# Substitutions in an antibody Fv against a Pristionchus SXP/RAL-2 protein

A tryptophan beside a phenylalanine in one helix marked the binding site on the target, an SXP/RAL-2 family Ani s 5-like cation-binding domain-containing protein from Pristionchus. Every verdict on binding came from a modelled interface: structures and outcomes alike were computed, not measured.

Target sequence: MFACFPSVSDLDDDVEIAPLFIQKMTDEERKAFDGIFWNPNLDDADKQAKINKVADAFKDAAQIADFKKWKAEQEAAKKAYEDRVAKLSPAVKTQYDKLISLRREAEKIRYNLSPEAREELGDLIR

Starting Fv: VH: EVQLQQSGAELVKAGASVKLSCPASGLVNLFYYMHWVKQRPEQGLEWIGRIFMALGYTKFDPKFQGKATITADTSSNTAYLQLSSLTSEDTAVYYCAREYDGALDYWGQGTTLTVSS VL: DIQMTQSSSSFSVSLGDRVTITCKATEDIRGDLAWYQQKPGSAPRLLISGATILETGVPSRFSGSGSGKDYTLSITSLQTEDVATYYCQQYRKTPWTFGGGTKLEIK

Predicted structure:
Amino acid sequence: MFACFPSVSDLDDDVEIAPLFIQKMTDEERKAFDGIFWNPNLDDADKQAKINKVADAFKDAAQIADFKKWKAEQEAAKKAYEDRVAKLSPAVKTQYDKLISLRREAEKIRYNLSPEAREELGDLIR
Amino acid sequence: EVQLQQSGAELVKAGASVKLSCPASGLVNLFYYMHWVKQRPEQGLEWIGRIFMALGYTKFDPKFQGKATITADTSSNTAYLQLSSLTSEDTAVYYCAREYDGALDYWGQGTTLTVSS
Amino acid sequence: DIQMTQSSSSFSVSLGDRVTITCKATEDIRGDLAWYQQKPGSAPRLLISGATILETGVPSRFSGSGSGKDYTLSITSLQTEDVATYYCQQYRKTPWTFGGGTKLEIK
């Protein structure tokens, strides 16, 4: 089964504690951020640009500092990931690219399910 | 290959604080939860809480709120558990465990914490 | 909070036996149940997720079943390496909770 990515439903609102840069977001900013972050139809460059635009509205110094720390950590993790991919042999890289493409297609299908389809599918997909 | 290489055993005095670490190797994707689980000798497993590595959201069992703090350094793919105001009831083995889609599929070897009076 | 109950704390078993371990939740957990194996001195190991899905590398003699509040781990043809403590765990609703464990001992 294509259960190779985390479920969005695992982010439970009850008693969940957001990081500082998210805690200080307005409701509109949080909706915009979530709509960008969780959207598999956006590639990484698009996500970065759109997230930076949301963050342009931040006014609180502690919020801005926390966001910048988070961004720097994300960029470091991305570079480590890209370095590992760059070391793949050409034949393995071809298989890797196909696996990633299939995973992204599955993520897009899951993301675009209607509420009715999600209910009908129930626990057949996770 | 995924490995959760937890920090070594700790002997700490009552009233102090301790910070346990769980660096993950073989996981480059941050879209997962790291969980912390407590096990006292001859007792079962207790869920402490979790952190979503990509964003830093945390959640705790209410009985550990105020006792436990969970943080991460995502640049090093490391989760931390801090325990404050230690008592003898905090003497236990503490596990970190990765959750991708529901269940805890990779576990660290455990860190033994002994709280002395 | 959802409580998980394993009715037997231990079983005395013989090699080759079929062993059935049960787990009951206080609320419907809709199959959001995992089974773990723990040997002395070691961390738990995930055997089954989603009540029925065998994890990679887990021998096919292990199986899970159940729905709603009632779940079962079965081991057919018990082997020496299966001597361990077994825990169920719900992940339907936080706080996540474990059963008290069932220890298998060789007669």
């Amino acid at each position: 089964m294509f259960a190779c990515f985390p479920s969005v439903s695992d982010l439970d609102d009850d008693v969940e504690i957001a990081p500082l840069f998210i805690q200080k977001m307005t409701d509109e900013e949080r909706k915009a951020f979530d709509g960008i972050f969780w959207n598999p139809n956006l590639d990484d460059a698009d996500k970065q640009a759109k997230i930076n635009k949301v963050a342009d509205a931040f006014k609180d110094a502690a919020q801005i500092a926390d966001f910048k720390k988070w961004k720097a950590e994300q960029e470091a993790a991305k570079k480590a990931y890209e370095d590992r991919v760059a070391k793949l042999s050409p034949a393995v890289k071809t298989q890797y690219d196909k696996l990633i493409s299939l995973r992204r297609e599955a993520e897009k299908i899951r993301y675009n399910l209607s509420p009715e389809a999600r209910e009908e599918l129930g626990d057949l997909i996770r | 290959e995924v490995q959760l290489q937890q920090s070594g055993a700790e002997l700490v005095k009552a009233g102090a604080s301790v910070k346990l670490s769980c660096p993950a190797s073989g996981l480059v994707n941050l879209f997962y939860y790291m969980h912390w689980v407590k096990q006292r000798p001859e007792q079962g497993l207790e869920w402490i809480g979790r952190i979503f590595m990509a964003l830093g959201y945390t959640k705790f069992d209410p009985k550990f709120q105020g006792k436990a703090t969970i943080t991460a350094d995502t640049s090093s793919n490391t989760a931390y558990l801090q325990l404050s105001s230690l008592t003898s009831e905090d003497t236990a083995v503490y596990y970190c465990a990765r959750e991708y889609d529901g269940a805890l599929d990779y576990w660290g070897q455990g860190t033994t914490l002994t709280v002395s009076s | 909070d959802i409580q998980m109950t394993q009715s037997s704390s231990s079983f005395s078993v013989s090699l080759g036996d079929r062993v059935t371990i049960t787990c009951k939740a206080t609320e419907d957990i809709r199959g959001d149940l995992a089974w773990y194996q723990q040997k002395p001195g070691s961390a738990p190991r995930l055997l089954i997720s989603g009540a029925t899905i065998l994890e990679t590398g887990v021998p096919s003699r292990f199986s899970g079943s159940g729905s709603g509040k009632d779940y079962t781990l079965s081991i057919t043809s018990l082997q020496t390496e299966d001597v361990a403590t077994y825990y169920c765990q719900q992940y339907r609703k936080t706080p996540w909770t474990f059963g008290g464990g069932t220890k298998l001992e060789i007669k």

Numbering ran sequentially along each chain. Heavy-chain Phe31, Phe52 and Leu55 initially covered target Phe37 and Trp38, while heavy-chain residues 57–60 followed the target's 14–19 stretch. Each trial modified the working design, the best one so far.

## Heavy-chain p.Leu30Met and light-chain p.Tyr91Gln

Heavy-chain Leu30, in CDR-H1, grazed target Gln74 and Ala77; light-chain Tyr91, in CDR-L3, had no consistent target contact. Relative to the working design, the pair sharply lowered predicted affinity. No reliable pose emerged, and neither substitution could be blamed individually.

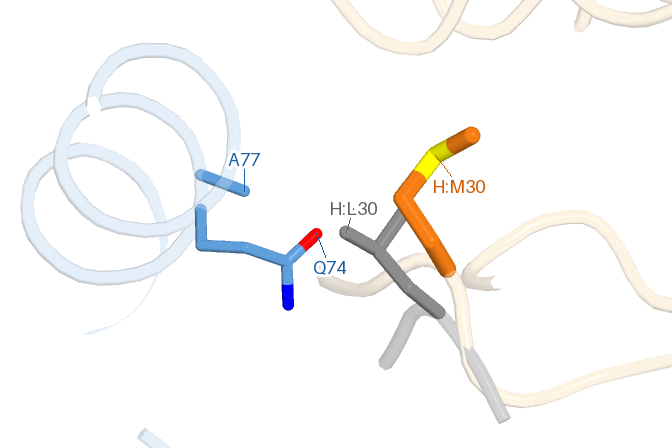
Heavy-chain p.Leu30Met near target Gln74 and Ala77, with the old side chain gray, the new one orange and target residues blue. Dashes in these pictures mark polar contacts in a single prediction; the text counts only contacts that most of the models share.

## Light-chain p.Tyr91Leu

This trial changed only light-chain Tyr91, which lacked a steady target contact, to an aliphatic side chain. Modeling suggested that the binder lost much of its affinity. The pose became uncertain, and the contacts did not explain why.

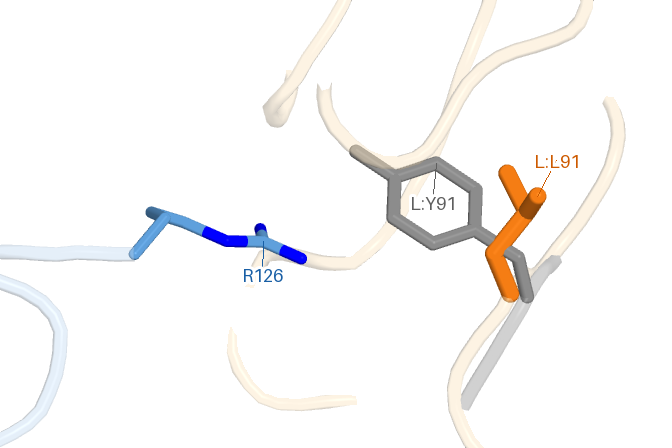
Light-chain p.Tyr91Leu laid onto the earlier pose, near target Arg126.

## Heavy-chain p.Tyr57Ile/p.Tyr100Glu and light-chain p.Tyr91Gln

Heavy-chain Tyr57, in CDR-H2, lay against target Glu16, Ala18, Pro19 and Ile22. Heavy-chain Tyr100, in CDR-H3, touched target Ala3, and light-chain Tyr91 had no regular partner. With these substitutions, predicted binding improved, and all three were carried forward.

The pose shifted. Ile57 kept every partner except Pro19, Glu100 formed a salt bridge with target Arg103, and Gln91 brushed target Arg126. Heavy-chain Thr58 and Phe60 gained hydrogen bonds to the backbone of target Ile17 and Val15, respectively, and heavy-chain Asp73 no longer crowded the like-charged target Glu73. Closer pairing with the target strand may have helped, although no single substitution could be credited.

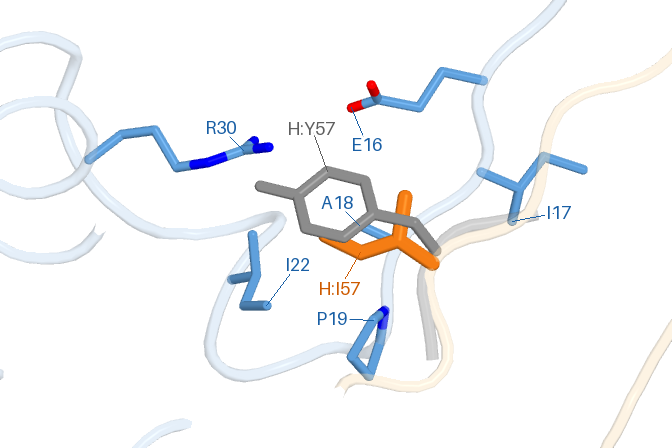
Heavy-chain p.Tyr57Ile beside target Glu16, Ala18, Pro19 and Ile22.

## Heavy-chain p.Tyr32Trp and light-chain p.Ser49Val

Heavy-chain Tyr32, in CDR-H1, made no steady target contact, and light-chain framework Ser49 only skimmed target Arg126. The variant's modelled grip tightened, and both substitutions joined the working design.

Neither new side chain added a contact. However, the heavy-chain Asp101 backbone gained a hydrogen bond to target Arg126, and light-chain Thr94 settled against target Asp12. The benefit was probably indirect, perhaps through loop positioning.

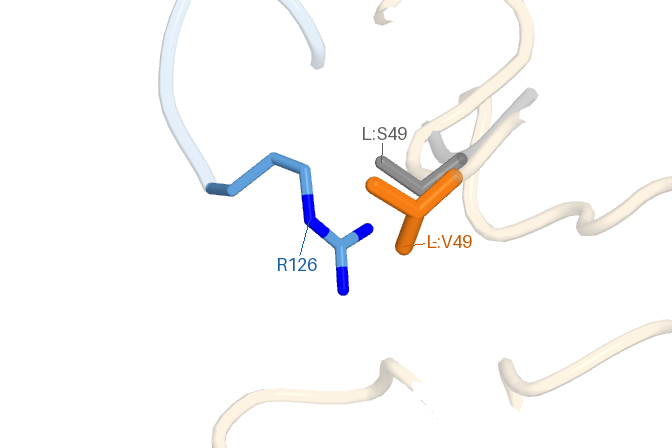
Light-chain p.Ser49Val near target Arg126.

## Heavy-chain p.Ile57Trp and light-chain p.Gly50Glu

Heavy-chain Ile57 rested on target Glu16, Ala18 and Ile22, while light-chain Gly50, in CDR-L2, lay at the edge of target Arg126. Following these substitutions, predicted binding was greatly reduced. No dependable pose remained. The indole may have been too bulky beside the strand, but replacing the glycine could also have been responsible.

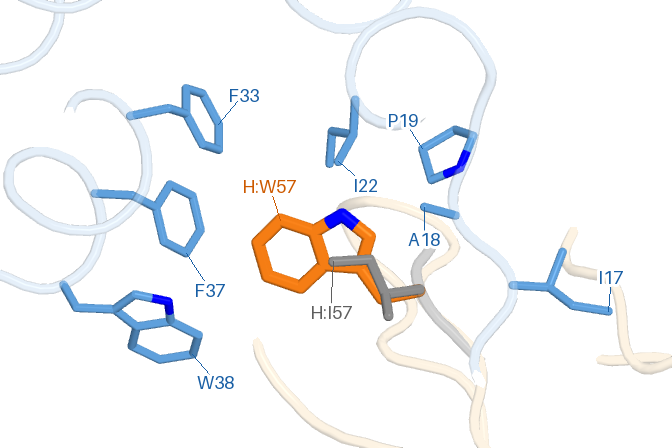
Heavy-chain p.Ile57Trp laid onto the earlier pose, near target Ala18, Ile22 and Phe37.

## Heavy-chain p.Asp101Gly and light-chain p.Val49Met/p.Thr94Asn

Heavy-chain Asp101 bonded through its backbone to target Arg126, which light-chain Val49 grazed. Light-chain Thr94, in CDR-L3, hydrogen-bonded to target Asp12 and Asp14 and to the Asp13 backbone. Computation suggested much poorer binding for this combination.

The pose moved, Gly101 and Met49 had no stable contacts, and Asn94 held only Asp14. Heavy-chain Val28 also left target Tyr81 and Arg84. Losses at several separate anchors plausibly added up.

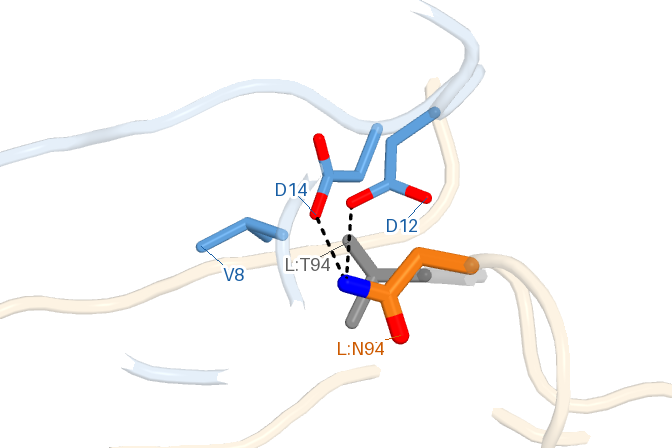
Light-chain p.Thr94Asn near target Val8, Asp12 and Asp14.

## Heavy-chain p.Leu27Tyr/p.Asn29Asp/p.Phe52Val

In CDR-H1, Leu27 brushed target Arg84 and Asn29 leaned on target Tyr81; in CDR-H2, Phe52 covered target Phe37 and Trp38. Against the working design, the three substitutions lowered predicted affinity.

Tyr27 reached target Lys78 and Tyr81, but Asp29 disengaged and Val52 kept only Trp38. Heavy-chain Val28 and Leu30 lost target Arg84 and Ala77, respectively. Valine was probably too small to span both aromatic rings, though its effect was not isolated.

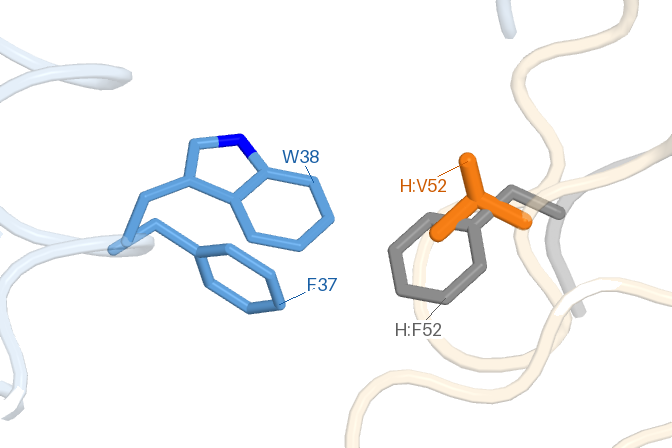
Heavy-chain p.Phe52Val beside target Phe37 and Trp38.

## Heavy-chain p.Asp101Asn

Asp101, in CDR-H3, met target Arg126 through a backbone hydrogen bond. Modeling indicated a large loss of affinity upon the change to asparagine. The complex had no trustworthy pose. Because asparagine is similar in size but neutral, the charge may have mattered, perhaps by shaping the loop; the backbone contact alone did not explain the result.

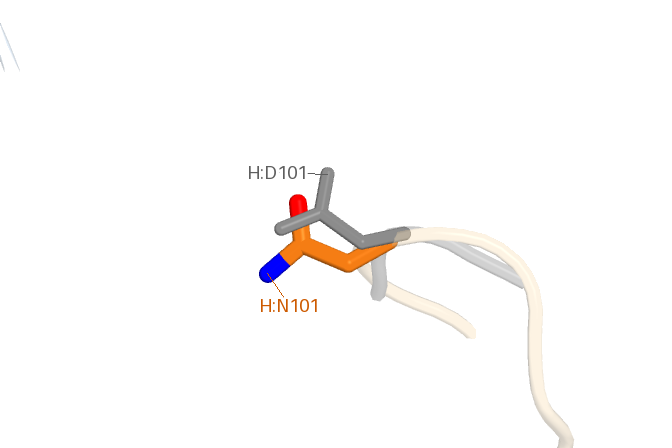
Heavy-chain p.Asp101Asn laid onto the earlier pose, with no target residue close enough to draw.

## Light-chain p.Gly31Phe

Gly31, in CDR-L1, made glancing contact with target Asp123. With phenylalanine there, predicted binding weakened severely. No convincing pose was found. The ring may have crowded the acidic target loop, or CDR-L1 may have needed glycine's backbone freedom.

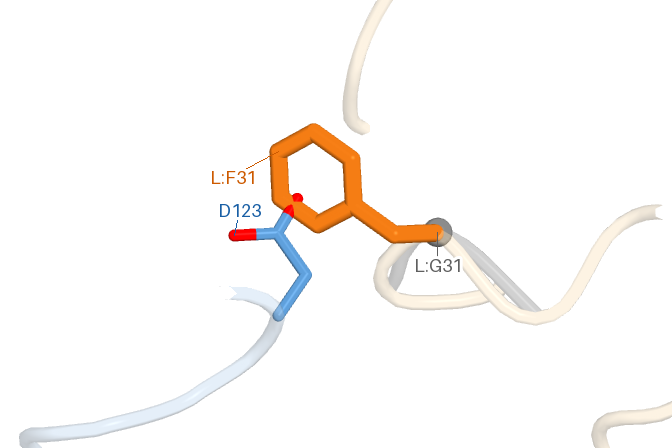
Light-chain p.Gly31Phe laid onto the earlier pose, near target Asp123.

## Heavy-chain p.Phe31Tyr/p.Gly56Arg and light-chain p.Ile53Thr

Heavy-chain Phe31 sat against target Phe37, and heavy-chain Gly56 skimmed target Ile17 and Pro19. Light-chain Ile53, in CDR-L2, lightly touched target Arg126. The variant's computed grip neither tightened nor loosened appreciably, and the working design stood.

Tyr31 preserved the aromatic contact, Arg56 formed a salt bridge with target Glu73, and Thr53 lost touch. The new ion pair may have gained little over hydration, or been offset by the other changes.

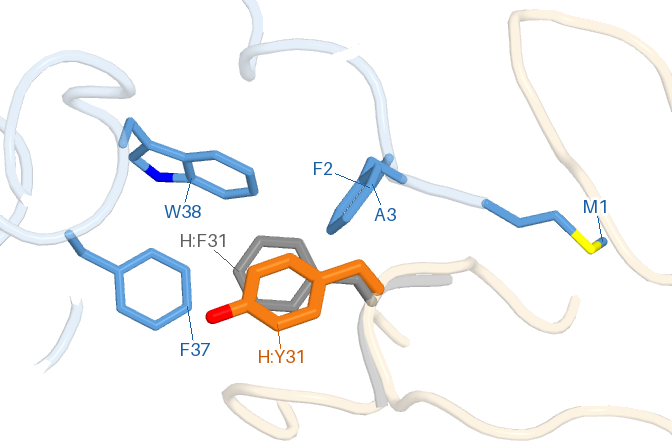
Heavy-chain p.Phe31Tyr near target Phe37 and Trp38.

## Heavy-chain p.Gly56Trp and light-chain p.Gly50Tyr/p.Pro95Met

Heavy-chain Gly56 bordered target Ile17 and Pro19, light-chain Gly50 bordered target Arg126, and light-chain Pro95 rested on target Asp13. After these substitutions, modelled binding was strongly reduced.

Trp56 contacted target Pro19, Lys69, Trp70 and Glu73, and Tyr50 lay on Arg126, but Met95 had no steady partner. The pose shifted, costing heavy-chain Ala54 its backbone hydrogen bond to target Gln74 and CDR-H1 some contact with target Tyr81 and Arg84. The added bulk may have displaced more useful interactions.

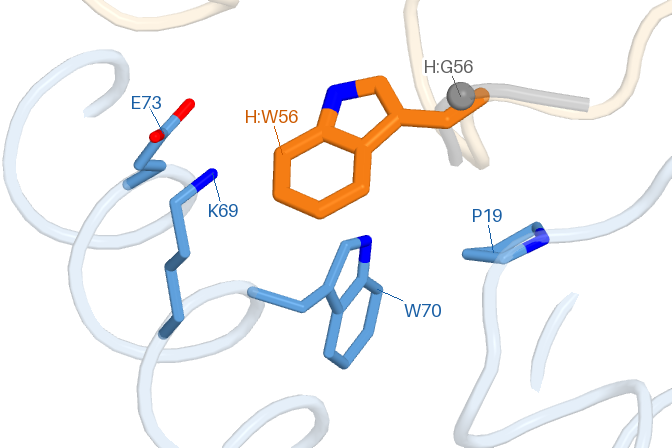
Heavy-chain p.Gly56Trp among target Pro19, Lys69, Trp70 and Glu73.

## Light-chain p.Thr94Arg

Thr94 hydrogen-bonded to target Asp12 and Asp14 and paired with the Asp13 backbone. Prediction suggested better binding with arginine, which entered the working design.

Arg94 kept the backbone pairing, added a backbone hydrogen bond to Asp12, and formed salt bridges with both Asp12 and Asp14. Heavy-chain Lys59 gained a salt bridge to target Glu16, and light-chain Lys93 reached target Leu11. A long cation able to engage two carboxylates likely suited this acidic loop.

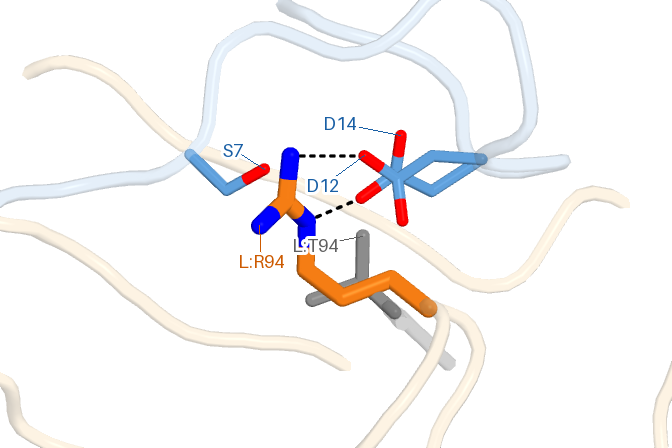
Light-chain p.Thr94Arg near target Ser7, Asp12 and Asp14.

## Heavy-chain p.Ile57Lys

Ile57 lay against target Glu16, Ala18 and Ile22. Compared with the working design, lysine lowered predicted affinity steeply. No credible pose remained. Despite the nearby glutamate, the position probably needed nonpolar packing, which tyrosine and isoleucine had both supplied.

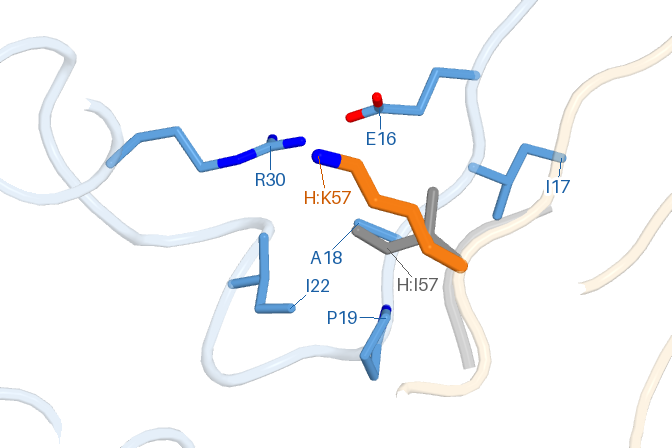
Heavy-chain p.Ile57Lys laid onto the earlier pose, near target Glu16, Ala18 and Ile22.

## Light-chain p.Lys93Trp

Lys93, in CDR-L3, leaned against target Leu11. Modeling suggested that the binder lost considerable affinity with tryptophan there. The pose could not be placed reliably. A rigid ring may have fitted poorly, and the substitution also removed a positive charge near the acidic loop.

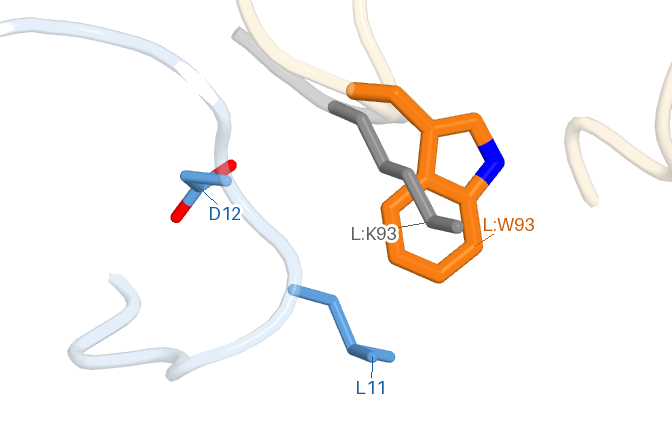
Light-chain p.Lys93Trp laid onto the earlier pose, near target Leu11 and Asp12.

## Heavy-chain p.Leu30Ile/p.Tyr33Asn/p.Thr58Gly

Leu30 contacted target Ala77, Tyr33 grazed target Trp38, and Thr58 bonded to the target Ile17 backbone through both its backbone and its hydroxyl. With these substitutions, predicted binding weakened greatly.

Ile30 retained Ala77, Asn33 lost contact, and Gly58 kept only the backbone bond. Heavy-chain Leu55 left target Ile22, heavy-chain Ile57 and Lys59 lost their packing and salt bridge with target Glu16, and heavy-chain Asp73 again approached target Glu73. Glycine may have loosened the strand pairing, although it was not tested alone.

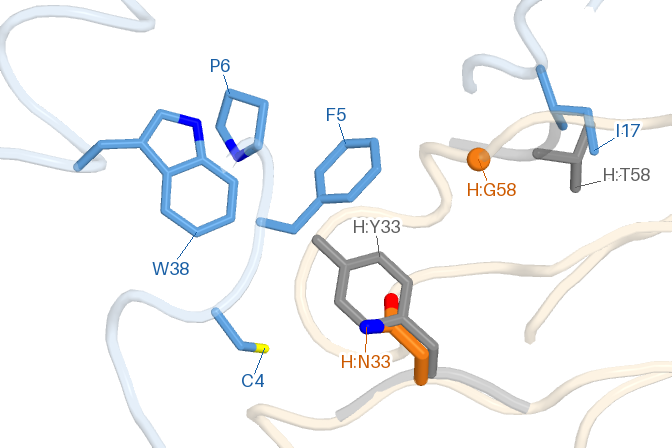
Heavy-chain p.Thr58Gly/p.Tyr33Asn with target Phe5, Pro6, Ile17 and Trp38.

## The final design and the target's preferences

The best design carried heavy-chain p.Tyr32Trp/p.Tyr57Ile/p.Tyr100Glu and light-chain p.Ser49Val/p.Tyr91Gln/p.Thr94Arg. It was predicted to bind far better than the start, with a confidently modelled interface.

Final Fv: VH: EVQLQQSGAELVKAGASVKLSCPASGLVNLFWYMHWVKQRPEQGLEWIGRIFMALGITKFDPKFQGKATITADTSSNTAYLQLSSLTSEDTAVYYCAREEDGALDYWGQGTTLTVSS VL: DIQMTQSSSSFSVSLGDRVTITCKATEDIRGDLAWYQQKPGSAPRLLIVGATILETGVPSRFSGSGSGKDYTLSITSLQTEDVATYYCQQQRKRPWTFGGGTKLEIK

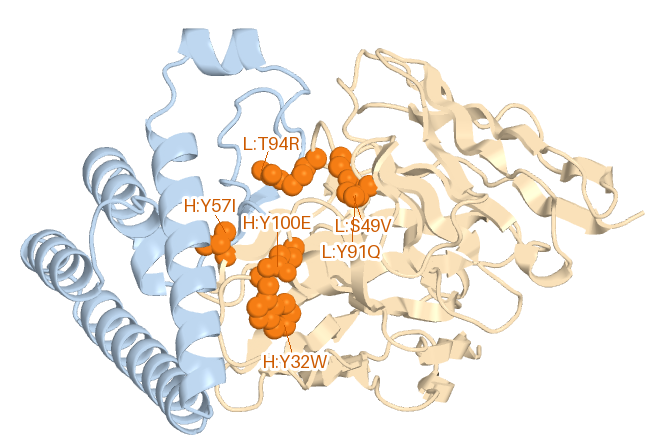
The final complex, with the target pale blue, the binder pale orange and side chains differing from the start as orange spheres.

The predictions favored aromatic residues at heavy-chain 31 and 52 against target Phe37 and Trp38, with heavy-chain Leu55 reaching target Ile22, Phe33, Phe37 and Trp70. Along the target's 15–17 strand, they favored a compact nonpolar residue at heavy-chain 57 and hydrogen bonding from heavy-chain Thr58 and Phe60. The acidic stretch suited cations: light-chain Arg94, the only isolated gain, at target Asp12 and Asp14, and heavy-chain Lys59 at target Glu16. Heavy-chain residues 28–30 completed the interface on target Ala77, Tyr81 and Arg84.

The predictions disfavored lysine at heavy-chain 57, asparagine at heavy-chain 101, leucine at light-chain 91, and the large rings tried at light-chain 31 and 93. Replacing light-chain Gly50 also fared poorly, though only in combinations. Overall, they favored matching the target's negative charge while preserving the backbone pairing and aromatic packing.